# Side-chain substitutions in a nanobody against a Kangiella DUF6916 protein

A surface that sets hydrophobic side chains beside charged ones poses a chemical problem: a binder must cover the former without stranding the latter away from water or a hydrogen-bonding partner. The site considered here, on a DUF6916 domain-containing protein from Kangiella, is of this kind, with nonpolar strand residues flanked by loops bearing acidic groups. All structures and outcomes below were computed, and none has been tested experimentally.

Target sequence: MTTLNQDIFKNSLNTQFSIQHADDKTQLTLIECSNLTSENVPDYERFSLIFESSDALLSQATYTLEHPAMGNQDLFLVPIHGDEKCFQYEAVINRKIDAA

Starting nanobody (VHH): QVQLQESGGGLVQAGGSLRLSCVASGRIPSNALFVWFRQAPGKERKFVAAIQLGVTAYAESVKGRFTISRDNAKNTVHLQMNSLKPEDTAVYYCHSFLRSRGESYWGKGTQVTVSS

Modelled complex:
């Protein structure tokens, strides 16, 4: 069972995720994982993931991302940047911390 | 060989609206990417909105307030800006990119100033 905490994503920095959608496959590279956890919400871990892609622009939506270490994961991606080189997307994860 | 020209900028009070237009002087394929960027003095150019084949994307700061659209028949891209805030003050640039040919075009920009 893979726990989707910050550590698994930090260990996957600079690796590719893929989305299979219709006739195309979109490759996304995880380029940033930033801690956003608040002391005011101690039962939850909050972090931001930035993905980068040179493929066609994706709309804001939930996508199933495939990754060798994590399998299929549903992430809500919000486009936050675009230029001739790439598009960037943010996913924010709020995860209830399991009791040890 | 394509030239992009922005228009529709100006001075507006907070809460107001403006509609920017970007007209291309030559044919741009329907699958080209169009992006609006903005740049405040002394700041980096920031992404505002993009459209490609009817798919749109927005920066978080403008989502729900700005709308990008493309009229292929008129060779024009628009940015409808509603509920404007002083922090929207910037020069707005239209950019077009066709990856298959590496063709990149920029407009000269149009000033938008939002007074409080």

Numbering is sequential along each chain rather than by an antibody scheme. In the starting model, the binder's CDR2 lay against target Leu57, Ser59 and Pro79, its framework covered target Ile80 to Asp83, CDR1 met target Phe87, and CDR3 engaged target Glu84. Each design was made from the current lead and compared with it.

## 1. L33E

Binder Leu33, in CDR1, packed against target Phe87. Replacing it with glutamate was predicted to be deleterious. No reliable pose emerged, plausibly because a carboxylate is a poor partner for an aromatic face bordered by acidic residues.

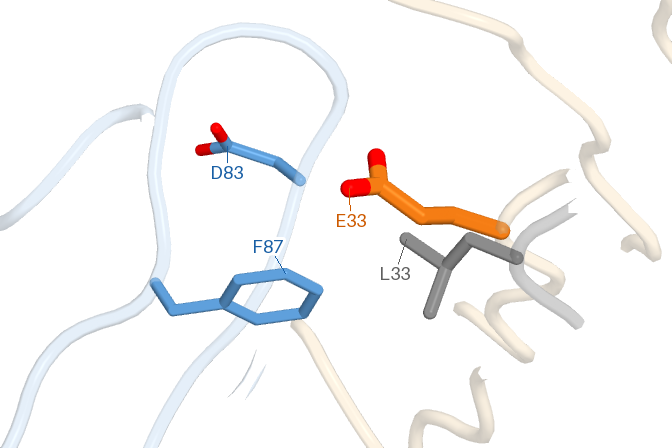
L33E near target Asp83 and Phe87; in close-ups, the old side chain is gray, the new one orange and target residues blue. Here and below, any dashes link polar atoms that lie close in one sampled model; a bond that most other predictions lack is treated as absent in the text.

## 2. V55I

In CDR2, binder Val55 rested on target Leu57 and Ser59. Isoleucine was predicted to bind better, and this design became the current lead. Ile55 kept the same partners, so its extra carbon may have filled the space beside Leu57 more fully while preserving β-branching.

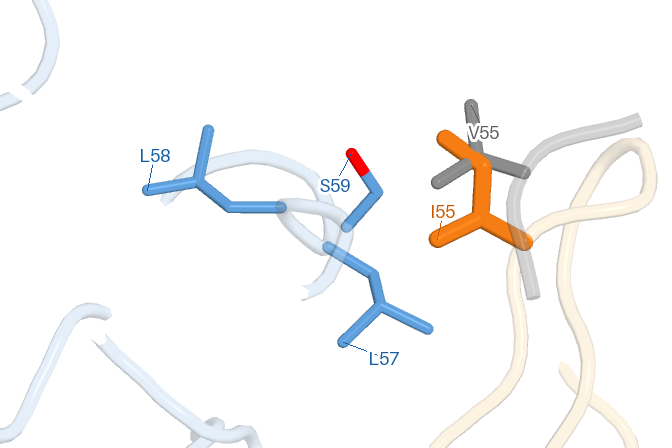
V55I with target Leu57, Leu58 and Ser59.

## 3. L33Y + F97L + S104D

Binder Leu33 now touched target Asp83 and Phe87, while in CDR3, Phe97 packed against target Glu84 and Ser104 hydrogen-bonded to it. The combination gave a large predicted loss. The binder could not be placed confidently. Aspartate might repel Glu84 where serine had bonded to it, but the three effects could not be separated.

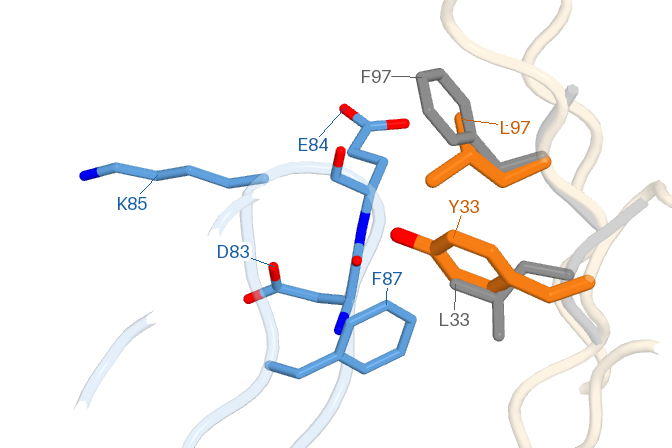
L33Y and F97L, overlaid on the earlier pose, with target Asp83, Glu84, Lys85 and Phe87.

## 4. V35T + F97K

Binder Val35, in CDR1, grazed target Gly82, and Phe97 lay against target Glu84. This pair was expected to reduce affinity. The pose shifted: Lys97 contacted target Ser54 and Asp55, hydrogen-bonding to the Ser54 backbone, and Thr35 brushed target Phe87. Binder Leu33 exchanged target Asp83 for Asp55, and Phe37 gained packing on target Asp83 and Glu84, but Phe47 lost target Ile80 and His81. The new contacts apparently did not repay the lost strand packing.

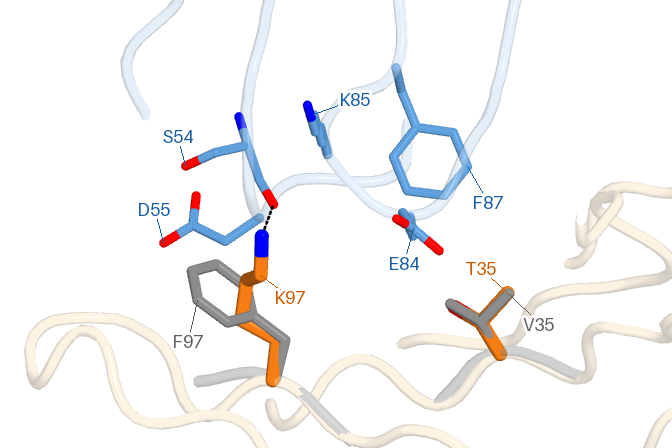
F97K and V35T, with the old binder overlaid on the new pose, near target Ser54, Asp55, Glu84, Lys85 and Phe87.

## 5. T56F + A59W

Both CDR2 residues made only glancing contacts, Thr56 with target Leu57 and Pro79, and Ala59 with target Ile80. The doubly aromatic design was predicted to bind much worse. Its pose was uncertain; one or both rings may have been too large for these margins.

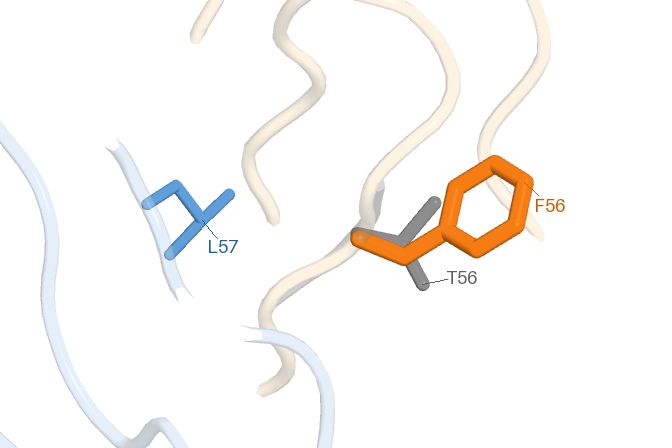
T56F beside target Leu57.

## 6. I55R + F97H

Binder Ile55 covered target Leu57 and Ser59, and Phe97 met target Glu84. Substituting both was predicted to be strongly deleterious. No dependable complex resulted. Each substitution made a nonpolar contact more polar, and either could have been responsible.

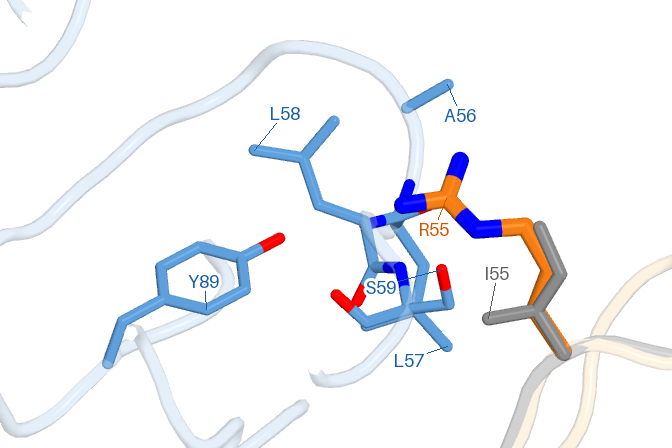
I55R, overlaid on the earlier pose, with target Ala56, Leu57, Leu58, Ser59 and Tyr89.

## 7. R99Q

In the current lead, CDR3 residue Arg99 packed against target Ser54 and hydrogen-bonded to its backbone. Glutamine alone produced a large predicted loss. The binder had no well-defined position, suggesting that arginine's reach, its positive charge or both mattered among these acidic loops.

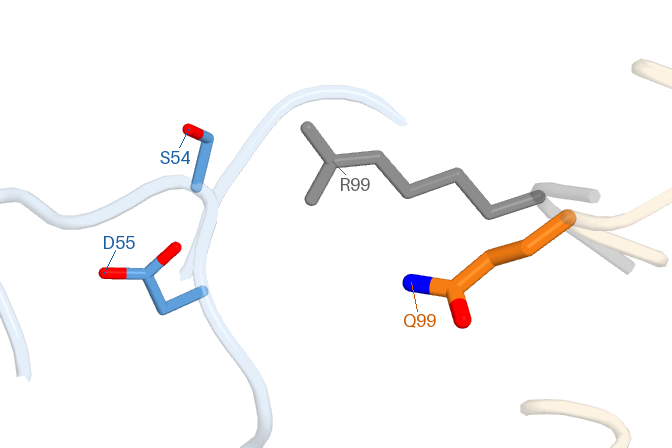
R99Q, overlaid on the earlier pose, with target Ser54 and Asp55.

## 8. V35Y + I55L

Binder Val35 lightly touched target Gly82, while Ile55 sat on target Leu57 and Ser59. Together, the substitutions were expected to reduce affinity sharply. The pose was unresolved. Tyrosine may have crowded the target strand, or leucine's different branching may have fitted less well.

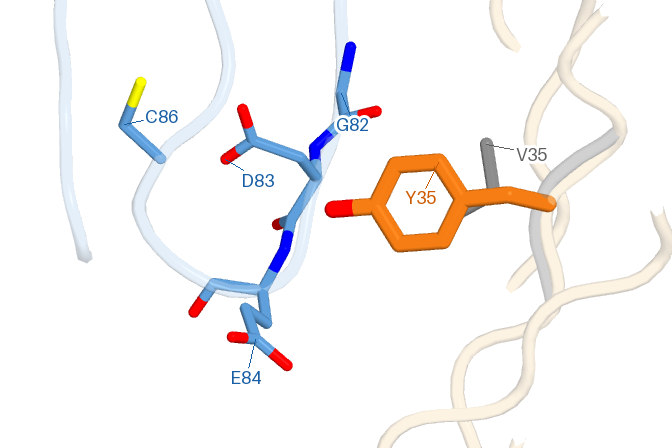
V35Y, overlaid on the earlier pose, with target Gly82, Asp83, Glu84 and Cys86.

## 9. Y58L + F97L

Binder Tyr58, in CDR2, skimmed target Pro79 and Ile80, and Phe97 packed against target Glu84. With leucine at both positions, the design was predicted to bind far worse. No trustworthy pose remained. Phe97 had made the firmer contact, so its ring was the likelier loss, although neither substitution was tested alone.

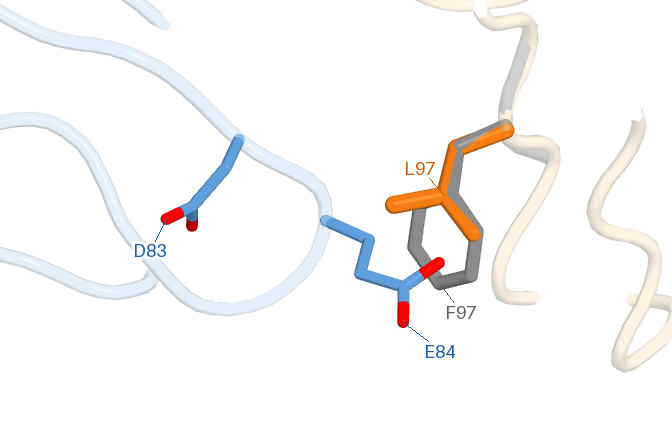
F97L, overlaid on the earlier pose, with target Asp83 and Glu84.

## 10. P29A + L53R

Neither binder Pro29 in CDR1 nor Leu53 in CDR2 contacted the target consistently. The pair gave a predicted gain and was carried forward in the current lead. Ala29 and Arg53 also lacked stable contacts, leaving the gain unexplained by the interface. Altered loop flexibility or long-range attraction to the acidic target were possibilities.

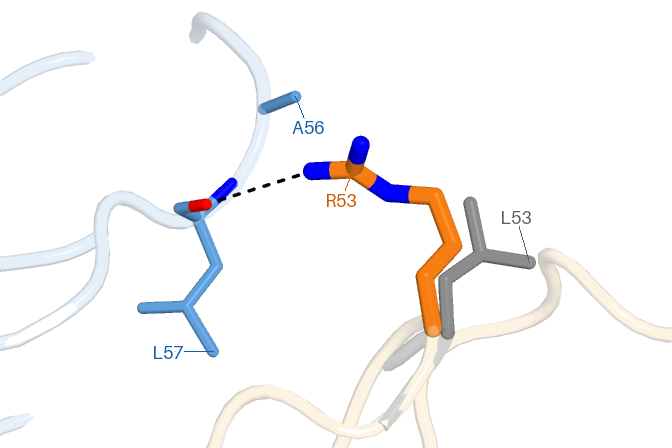
L53R with target Ala56 and Leu57.

## 11. L98F

Binder Leu98, in CDR3, had no persistent target partner. Phenylalanine here was predicted to be deleterious. It found no partner either, so any effect was presumably indirect, perhaps through the neighboring Phe97 and Arg99.

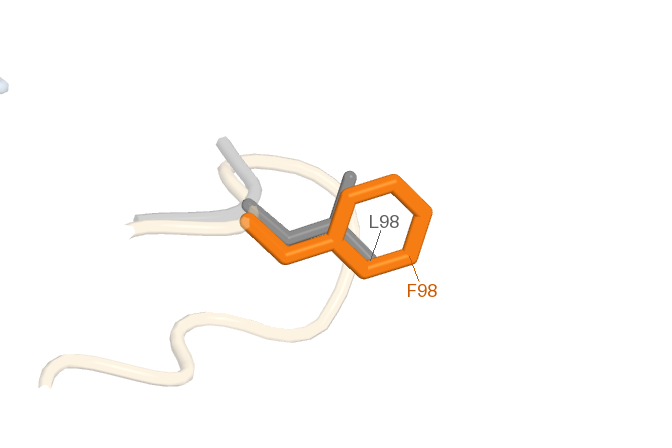
L98F, with no target residue close enough to be drawn.

## 12. L33H

Binder Leu33 still lay against target Asp83 and Phe87. Histidine brought a large predicted loss. The complex could not be modelled with confidence. As with glutamate, a polar group seemed a poor replacement for an aliphatic one against Phe87.

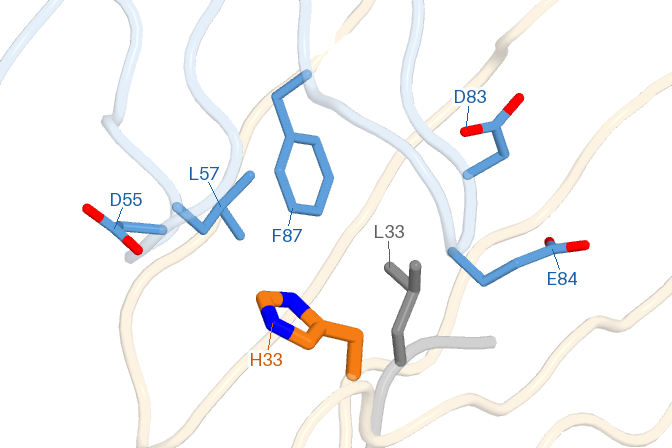
L33H with target Asp55, Leu57, Asp83, Glu84 and Phe87.

## 13. I55F + A59M + F97L

Binder Ile55 contacted target Leu57 and Ser59, Ala59 just reached target Ile80, and Phe97 rested on target Glu84. The triple substitution was expected to reduce affinity greatly. No convincing pose was found. All three side chains remained nonpolar, pointing to size or shape, without identifying the position responsible.

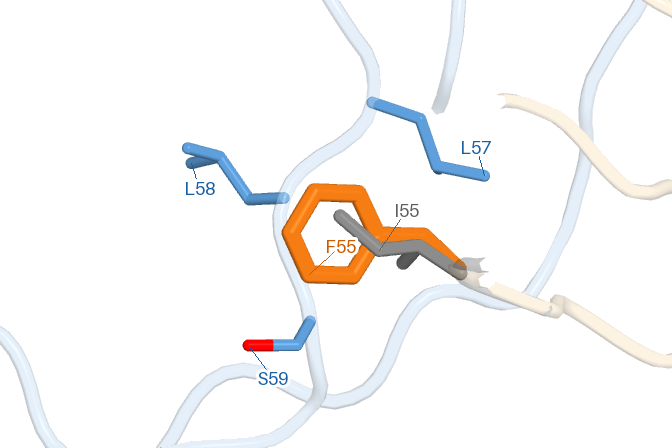
I55F, overlaid on the earlier pose, with target Leu57, Leu58 and Ser59.

## 14. L33I + T56A + Y58L

Binder Leu33 packed against target Asp83 and Phe87; Thr56 brushed target Leu57 and Pro79, and Tyr58 target Pro79 and Ile80. This combination was predicted to be beneficial and became the current lead. Ile33 retained only Phe87, while Ala56 and Leu58 kept the same light contacts. In CDR3, His95 gained packing on target Glu84, Phe97 reached target Asp83, and Arg99 gained a hydrogen bond to the Asp83 backbone. The substitutions may jointly have let CDR3 settle closer. The tolerance of Y58L here also strengthened the suspicion that F97L had harmed design 9.

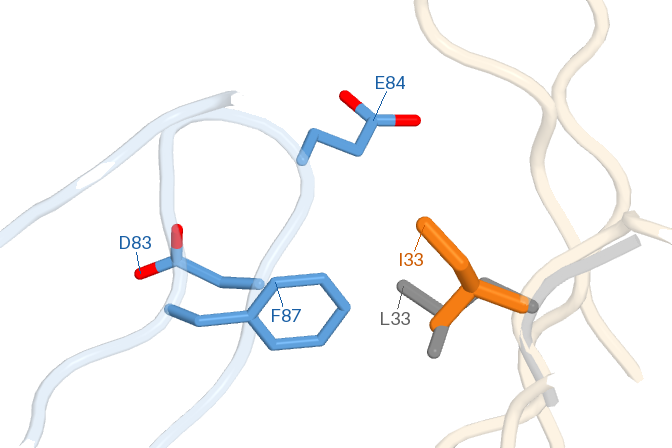
L33I with target Asp83, Glu84 and Phe87.

## 15. I33L + A57S + S104Y

Binder Ile33 met target Phe87, Ala57 packed against target Leu57 and Pro79, and Ser104 hydrogen-bonded to target Glu84. The design was predicted to bind much worse. Its placement was unreliable. Because earlier leads had accommodated Leu33, the likelier causes were a hydroxyl in a nonpolar contact at position 57 or a bulky ring at 104.

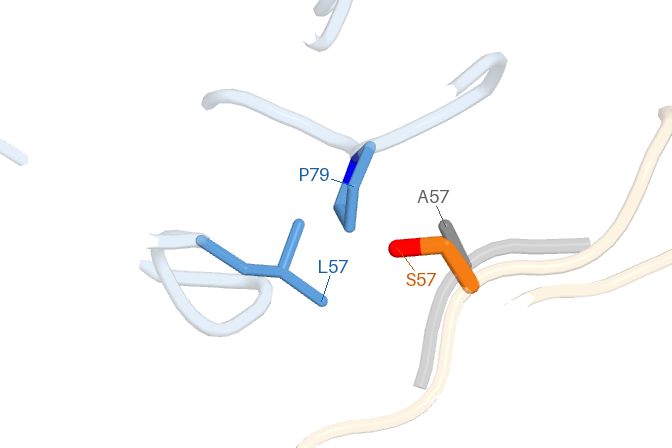
A57S, overlaid on the earlier pose, with target Leu57 and Pro79.

## 16. I55Y + L58S + F97V

Binder Ile55 lay on target Leu57 and Ser59, Leu58 grazed target Pro79 and Ile80, and Phe97 covered target Asp83 and Glu84. Changing all three was predicted to be severely deleterious. No clear binding mode survived. Added bulk at position 55 or lost nonpolar surface at 58 and 97 could each have contributed.

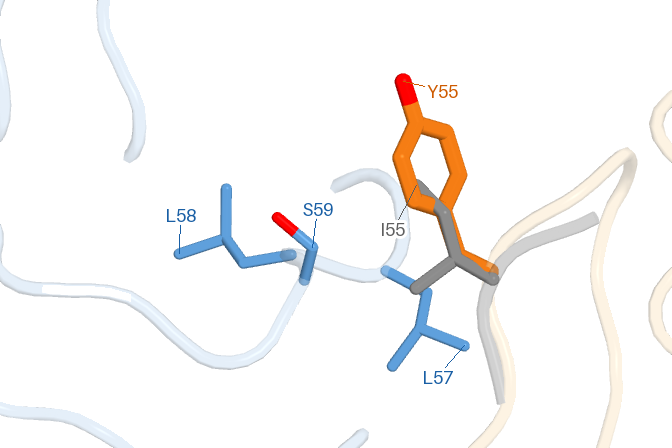
I55Y, overlaid on the earlier pose, with target Leu57, Leu58 and Ser59.

## 17. F97H + R99N

Binder Phe97 packed against target Asp83 and Glu84. Arg99 now lay along target Glu84 to Phe87 and hydrogen-bonded to the backbones of target Ser54, Asp83, Glu84 and Cys86. A large predicted loss followed their replacement. The pose was indeterminate. Asparagine was probably too short to span that network, consistent with R99Q, though histidine may also have contributed.

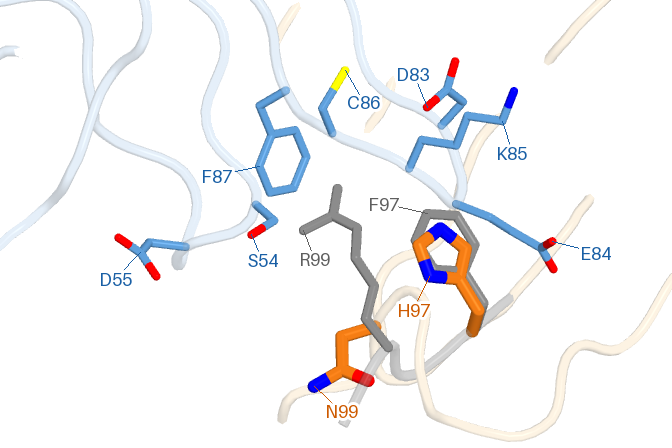
R99N and F97H, overlaid on the earlier pose, with target Ser54, Asp55, Asp83, Glu84, Lys85, Cys86 and Phe87.

## The resulting design and the target's preferences

Design 14 was the best overall, carrying P29A + L33I + L53R + V55I + T56A + Y58L. It was predicted to bind far better than the starting nanobody, with moderate confidence in the modelled interface.

Final sequence: QVQLQESGGGLVQAGGSLRLSCVASGRIASNAIFVWFRQAPGKERKFVAAIQRGIAALAESVKGRFTISRDNAKNTVHLQMNSLKPEDTAVYYCHSFLRSRGESYWGKGTQVTVSS

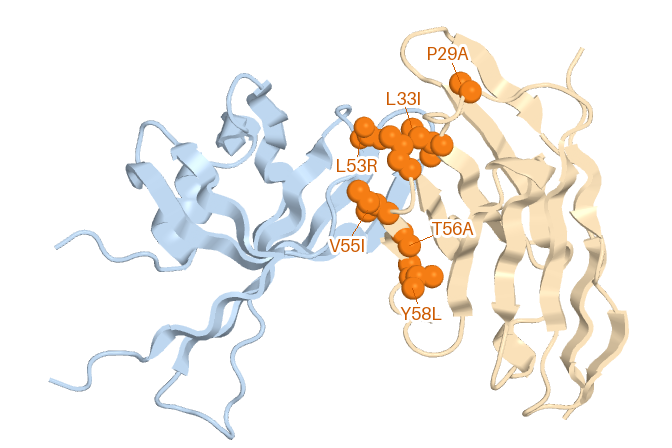
The final complex, with the target pale blue, the binder pale orange and side chains that differ from the start as orange spheres.

On the target's nonpolar surfaces, the predictions favored compact aliphatic binder residues: isoleucine or leucine at position 33 against Phe87, and isoleucine over valine at 55 against Leu57 and Ser59. Binder Ala57 fitted against target Leu57 and Pro79. Binder Phe37 and Phe47 covered target Ile80 to Asp83, and Gln52 hydrogen-bonded to the target Leu57 backbone, although these three were never varied.

At the acidic loop, the predictions favored binder Arg99 as a long, cationic donor to backbone carbonyls, Phe97 as a flat surface over target Asp83 and Glu84, and His95 and Ser104 as hydrogen-bonding partners for Glu84. Every design replacing Phe97 or Ser104 was predicted to bind worse, but each also carried other substitutions.

The clearest substitutions to avoid, each predicted to be deleterious alone, were glutamate or histidine at binder position 33, glutamine at 99 and phenylalanine at 98. On evidence from combinations only, the predictions also disfavored bulky residues at binder positions 35, 55, 56 and 59, and serine at 57.